Nanobody variants against an EthD domain-containing protein

The target was an EthD domain-containing protein from Actinomycetes: MYRIVVNYHHPEDPQAFLEYYRTTHAPLAKNLSGLSNYTWGVAESLDGSQPPYFVSAVLDWPSKEAALADLGSAEGQAASADMANFAQAGASMYALDLETVV

The starting nanobody, numbered sequentially rather than by an antibody scheme, was: EVQLVESGGGVVQPGRSLRLSCAASGFTLSDYWTHWVRQAPGKGLEWIGNIDYDGSTNYNPSLKSLVTISRDDSTNTLYLQMNSLRAEDTAIYYCARWDIFGSPEGEIRFYWGKGTLVTVSS

This is the structural model for those sequences.
């Protein structure tokens, strides 16, 4: 299982970010044909303080090869380009080759 | 210093063709994914297409019959050929490099040119 995590920084207008992400970006990004799972959520700190990121998106593929094929595809490049429309505060991205414990 | 400079924009009549250029400096185009995007008045950015390091191209499906992306490695220049231009193709056109694996902390980076204006008008 191969996972990509995208952590979005806090935007100037959080409500506009969420509306765009929910109605435009997520529907666009779900067209990645190799995905086995795609979830996202508004971050919260367990102590109630402001978390270091506003939203995290988590995308899973069966393999690294499937993830790289999706990222290099027209659909993957269109989804990456769409970040310019809502993620002006920036984002970080990293990948994991998951090990299962339970 | 990564720099991207677009040129070739201007006023063209509907139905005509136009070729835009993007001169890259501070990096080698064939080492990266590079893109053409546009922004029509009052609209968000629309992805046109890209070219990867081996010369393979991907296009926005709604535009792929109208556009061709190419690269000249000897001049480090990216091109966008647009055919059968329509008034709705009026936009600022940008070339871009996106580093989704570029920083020590994994920060996503976008490098943009200043854009070149294309106005399709009679």
């Amino acid at each position: 299982m191969y996972r990509i995590v995208v952590n979005y920084h806090h935007p100037e207008d959080p409500q506009a970010f969420l509306e765009y992400y929910r109605t435009t970006h997520a529907p666009l990004a779900k067209n990645l044909s190799g995905l086995s799972n795609y979830t996202w959520g508004v971050a919260e700190s367990l102590d109630g303080s402001q978390p270091p990121y506003f939203v995290s998106a988590v995308l899973d593929w069966p393999s690294k090869e499937a993830a790289l094929a999706d990222l290099g595809s027209a659909e993957g490049q269109a989804a990456s380009a769409d970040m310019a429309n809502f993620a002006q505060a920036g984002a970080s991205m990293y990948a994991l080759d998951l090990e299962t414990v339970v | 210093e990564v720099q991207l400079v677009e040129s070739g924009g201007g006023v063209v009549q509907p139905g005509r063709s136009l070729r835009l250029s993007c001169a890259a400096s501070g990096f080698t185009l064939s080492d990266y994914w590079t893109h053409w995007v546009r922004q029509a008045p009052g609209k968000g950015l629309e992805w046109i297409g890209n070219i990867d390091y081996d010369g393979s191209t991907n296009y926005n499906p709604s535009l792929k019959s109208l556009v061709t992306i190419s690269r000249d490695d000897s001049t480090n220049t990216l091109y966008l050929q647009m055919n059968s231009l329509r008034a709705e193709d009026t936009a600022i056109y940008y070339c871009a490099r996106w580093d989704i694996f570029g920083s020590p902390e994994g920060e996503i980076r976008f490098y943009w040119g200043k854009g070149t204006l294309v106005t399709v008008s009679s």

All structures and binding effects described here were computed, and none was measured.

Under the first mutation, Phe101→Trp in the binder's CDR3, predicted affinity held steady. Phenylalanine rested against target Met93, and tryptophan kept that contact while also reaching target Leu71. The larger ring bought no evident advantage, so the starting design remained the parent sequence.

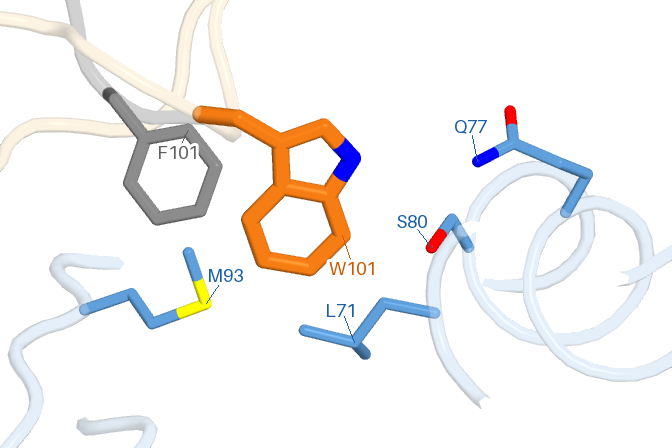
Phe101→Trp, with the old side chain in gray, the new one in orange, and target Leu71, Gln77, Ser80 and Met93 in blue. Dashes in these pictures mark polar contacts in a single prediction; only those that persist from model to model count as bonds in the text.

Predicted binding by the Asp52→Lys variant surpassed that of the parent sequence. This CDR2 aspartate had made no lasting contact, whereas lysine hydrogen-bonded to the backbone of target Gly72. A long side chain ending in a hydrogen-bond donor suits a backbone carbonyl, which probably explained the gain, even though binder Phe101 lost touch with target Met93. Lys52 was carried forward.

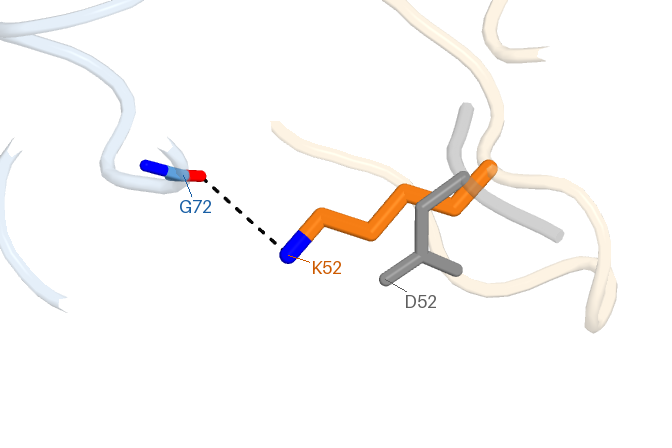
Asp52→Lys, shown with target Gly72.

For the His35→Ser variant, in CDR1, modelled binding deteriorated sharply. Histidine only grazed target Gln77, and serine made no steady contact. So faint a contact hardly accounts for the loss, though the ring may have supported neighboring binder side chains. His35 stayed.

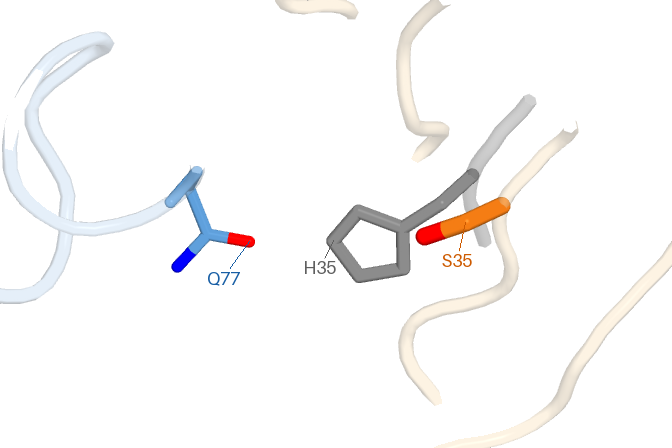
His35→Ser, shown with target Gln77.

On Trp98→Tyr, in CDR3, the computed call was worse. Both rings lay against Ser80 and Ala81 on a target helix, so the contacts did not explain the difference. Perhaps the broader tryptophan covered those small residues more fully, and it was retained.

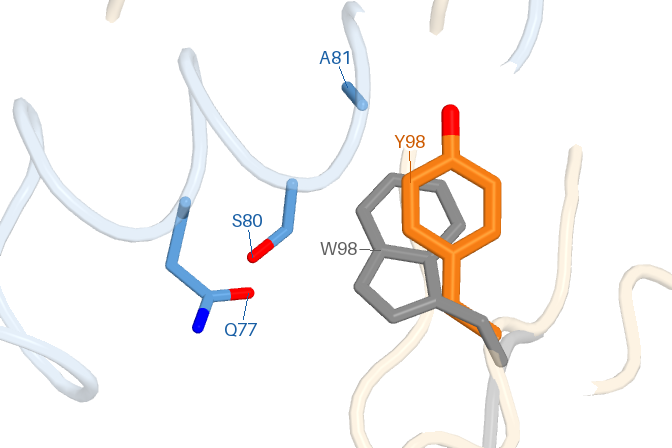
Trp98→Tyr, shown with target Gln77, Ser80 and Ala81.

Glu107→His, also in CDR3, was predicted to be highly unfavorable for binding. Glutamate had hydrogen-bonded to target His9 and leaned on target Ser92. The histidine variant could not be placed reliably, leaving its contacts unknown, but losing the carboxylate that paired with His9 was a plausible cause. Glu107 remained.

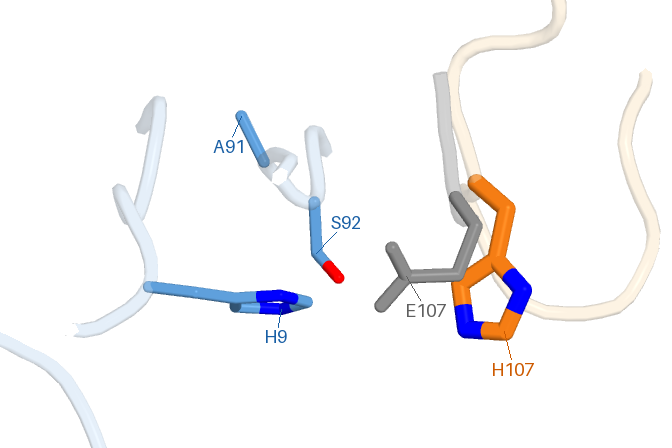
Glu107→His, shown with target His9, Ala91 and Ser92.

Under Tyr53→Asp, in CDR2, predicted affinity went up. Neither the aromatic ring nor the small acid that replaced it touched the target consistently, so direct contacts offered no explanation. Asp53 joined Lys52 in the parent sequence.

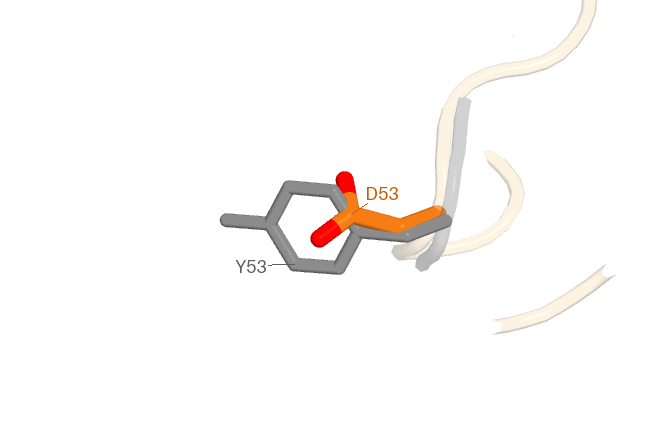
Tyr53→Asp, with no target residue near enough to be drawn.

Modelled binding by the Phe110→Ile variant resembled that of the parent sequence. This CDR3 phenylalanine brushed target Ser80 and Met83, and isoleucine gave up even that, suggesting those glancing contacts mattered little. The mutation was not kept.

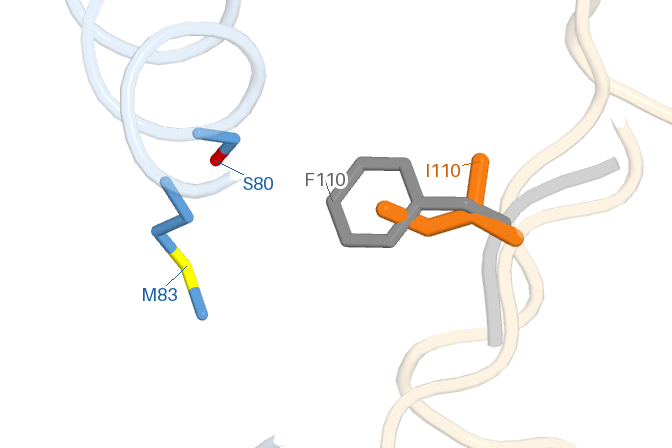
Phe110→Ile, shown with target Ser80 and Met83.

For the Asn50→Thr variant, in CDR2, binding was predicted to improve. In the parent sequence, asparagine hydrogen-bonded to target Gln77, while threonine both bonded to that residue and packed against it. Having a hydroxyl and a methyl on one short branch probably suited it to both jobs. Thr50 was carried forward.

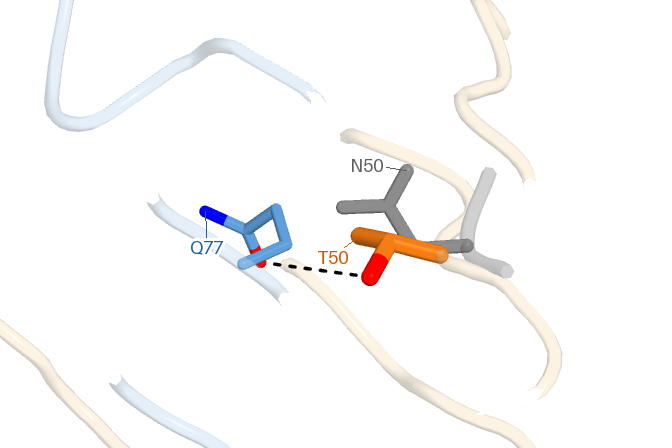
Asn50→Thr, shown with target Gln77.

On Thr50→Gln, the computed call was far worse. Glutamine still lay against target Gln77, but the hydrogen bond was gone. Polarity alone was apparently not enough, perhaps because the longer chain put its amide out of position. Threonine stayed.

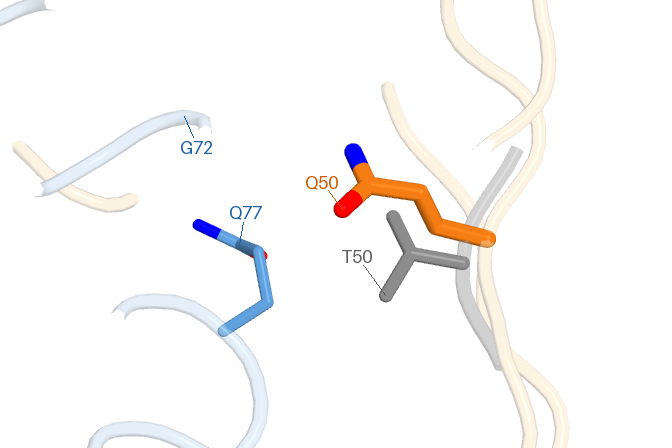
Thr50→Gln, shown with target Gly72 and Gln77.

Ile108→Leu, in CDR3, was neutral for predicted binding. Isoleucine nestled against target Met83 and the target strand residues Ala91, Ser92 and Met93, with a backbone-to-backbone hydrogen bond to Ala91. Leucine lost only the Ser92 contact, so this largely nonpolar patch seemed to accept either shape. The parent sequence was unchanged.

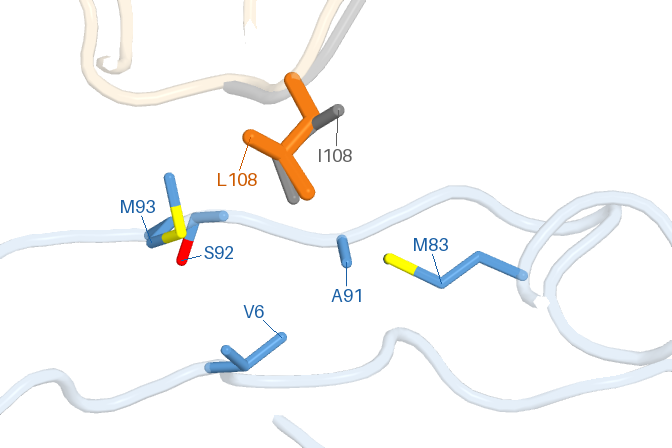
Ile108→Leu, shown with target Met83, Ala91, Ser92 and Met93.

Under Asn58→His, in CDR2, predicted affinity went down. Histidine preserved the packing against target Ala74 but lost asparagine's hydrogen bond to the backbone of target Gly72. The bond between binder Thr50 and target Gln77 disappeared too, so the cost may have spread beyond the mutated position. Asn58 was retained.

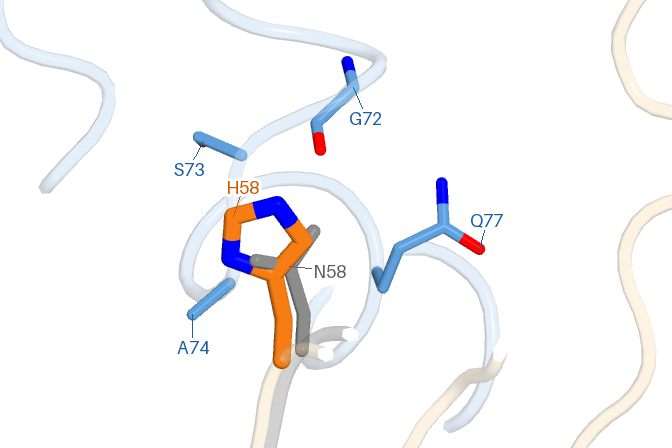
Asn58→His, shown with target Gly72, Ser73, Ala74 and Gln77.

Computed binding by the Gly106→Asp variant was much like that of the parent sequence. This CDR3 position hydrogen-bonded to target Met93 through the two backbones. Such a bond needs no particular side chain, and it survived the added acid. Glycine stayed.

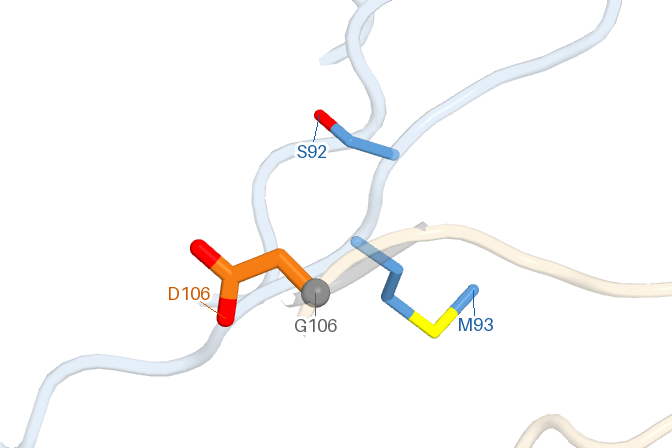
Gly106→Asp, shown with target Ser92 and Met93.

For the Ile108→Val variant, predicted binding persisted essentially unchanged. Like leucine, valine let go of target Ser92 but kept the packing against target Met83, Ala91 and Met93 and the backbone bond to Ala91. A smaller aliphatic side chain apparently sufficed, though it did not replace isoleucine.

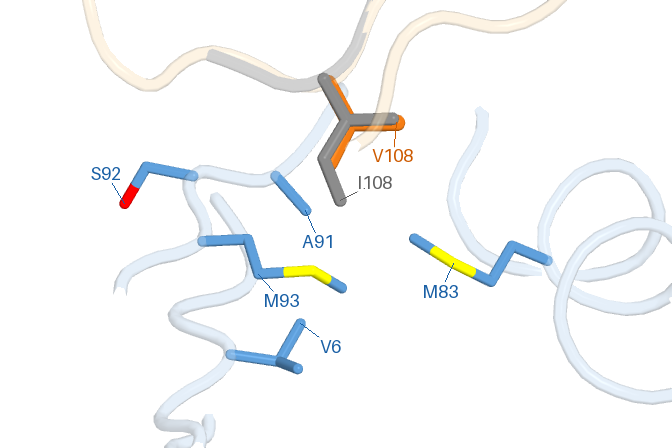
Ile108→Val, shown with target Met83, Ala91, Ser92 and Met93.

On Tyr59→Val, in CDR2, the computed call was no real difference. Either residue merely skimmed target Ala74. Binder His35 gained a hydrogen bond to target Gln77, a reminder that an extra bond in a model need not bring an advantage. Tyr59 remained.

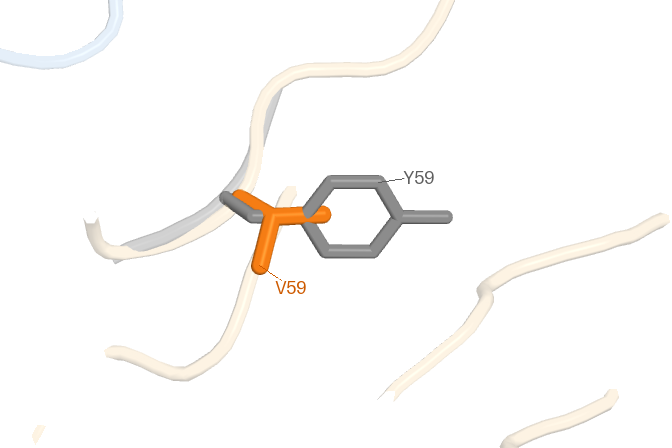
Tyr59→Val, with no target residue near enough to be drawn.

Thr50→Ile was strongly unfavorable for predicted binding. Isoleucine branches as threonine does but has no hydroxyl, and it touched target Gln77 without hydrogen-bonding to it. New packing by binder His35 against the same glutamine did not compensate. That pointed to the hydroxyl as the valuable feature, and Thr50 stayed.

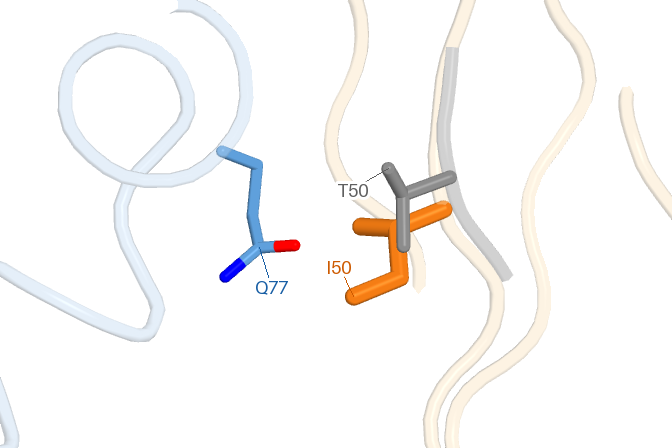
Thr50→Ile, shown with target Gln77.

Under Asn58→Phe, modelled affinity fell. The ring spread across target Gly72, Ser73, Ala74 and Gln77 but could not make asparagine's bond to the Gly72 backbone. Binder Thr50 lost both its bond and its packing with target Gln77, and binder Leu45 parted from target Ala84. Those losses seemingly outweighed the wider coverage and a new hydrogen bond from binder Trp98 to Gln77. The mutation was dropped.

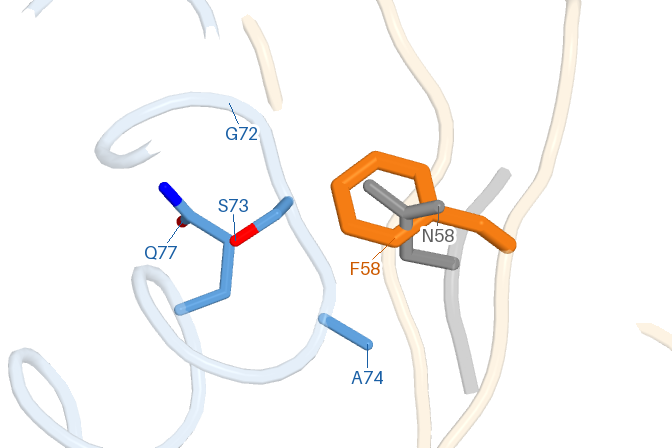
Asn58→Phe, shown with target Gly72, Ser73, Ala74 and Gln77.

Predicted binding by the Thr50→Leu variant trailed far behind that of the parent sequence. Like glutamine and isoleucine, leucine met target Gln77 without a hydrogen bond, and here binder Lys52 also lost its bond to target Gly72. Gln77 picked up packing from binder His35 and a bond from binder Trp98, but these were apparently no substitute for threonine, which was kept.

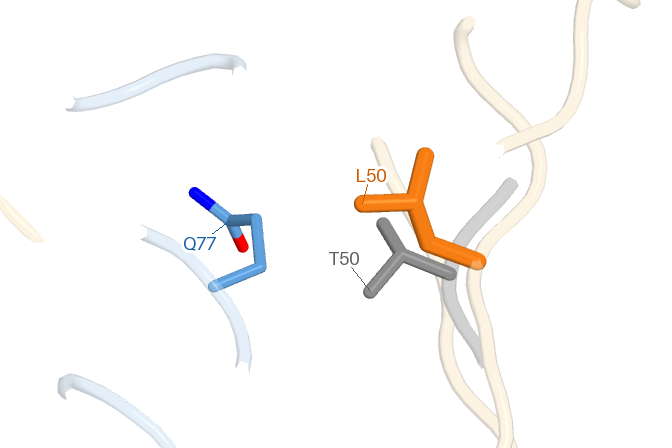
Thr50→Leu, shown with target Gln77.

For the Glu107→Pro variant, computed binding deteriorated severely. Glutamate's hydrogen bond to target His9 and its packing against His9 and Ser92 gave way to faint contact with target Ala91 and Ser92. Proline may also have constrained the loop, but the similarly large loss with histidine suggested that the missing glutamate was the common cause. Glu107 stayed.

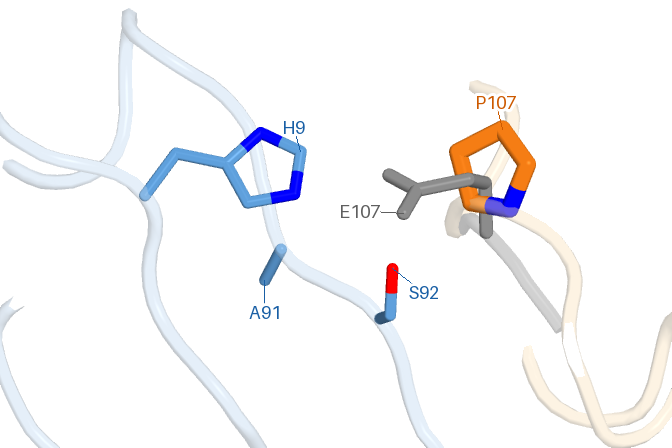
Glu107→Pro, shown with target His9, Ala91 and Ser92.

The best design overall combined Asn50→Thr, Asp52→Lys and Tyr53→Asp, all in CDR2. It was predicted to bind far better than the starting nanobody, with a confidently modelled interface.

Its sequence was: EVQLVESGGGVVQPGRSLRLSCAASGFTLSDYWTHWVRQAPGKGLEWIGTIKDDGSTNYNPSLKSLVTISRDDSTNTLYLQMNSLRAEDTAIYYCARWDIFGSPEGEIRFYWGKGTLVTVSS

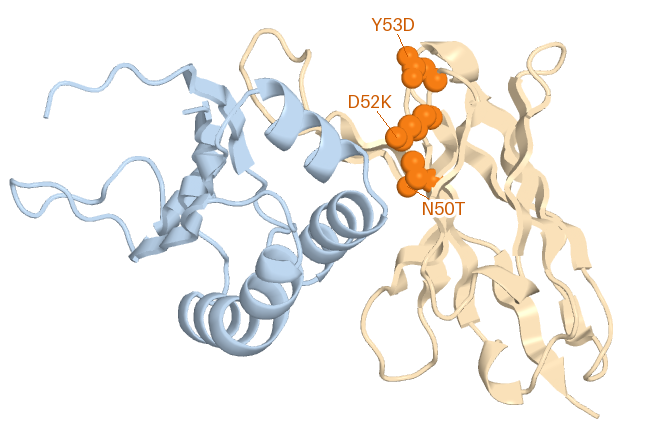
The final complex, with the target in pale blue, the binder in pale orange, and the side chains of Thr50, Lys52 and Asp53 as orange spheres.

So what did this target want from a binder? Around target Gly72 and Gln77, the predictions favored well-placed hydrogen bonds from CDR2: a compact threonine at 50 for Gln77, and lysine at 52 and asparagine at 58 for the Gly72 backbone. In CDR3, they favored glutamate at 107 for target His9, tryptophan at 98 over target Ser80 and Ala81, and isoleucine, leucine or valine at 108 against target Met83 and Met93, with binder positions 106 and 108 holding the target strand through their backbones. They also preferred histidine at binder position 35 and aspartate at 53, for reasons the contacts left unclear. Binder Trp33, Leu45, Trp47 and Trp112 supplied packing against the target's helical surface, but were never varied.

Binder positions 59, 101, 106 and 110 tolerated the mutations tried without benefiting. What the predictions disfavored was a longer or nonpolar side chain at 50, an aromatic ring at 58, a smaller residue at 35 or 98, and the loss of glutamate at 107.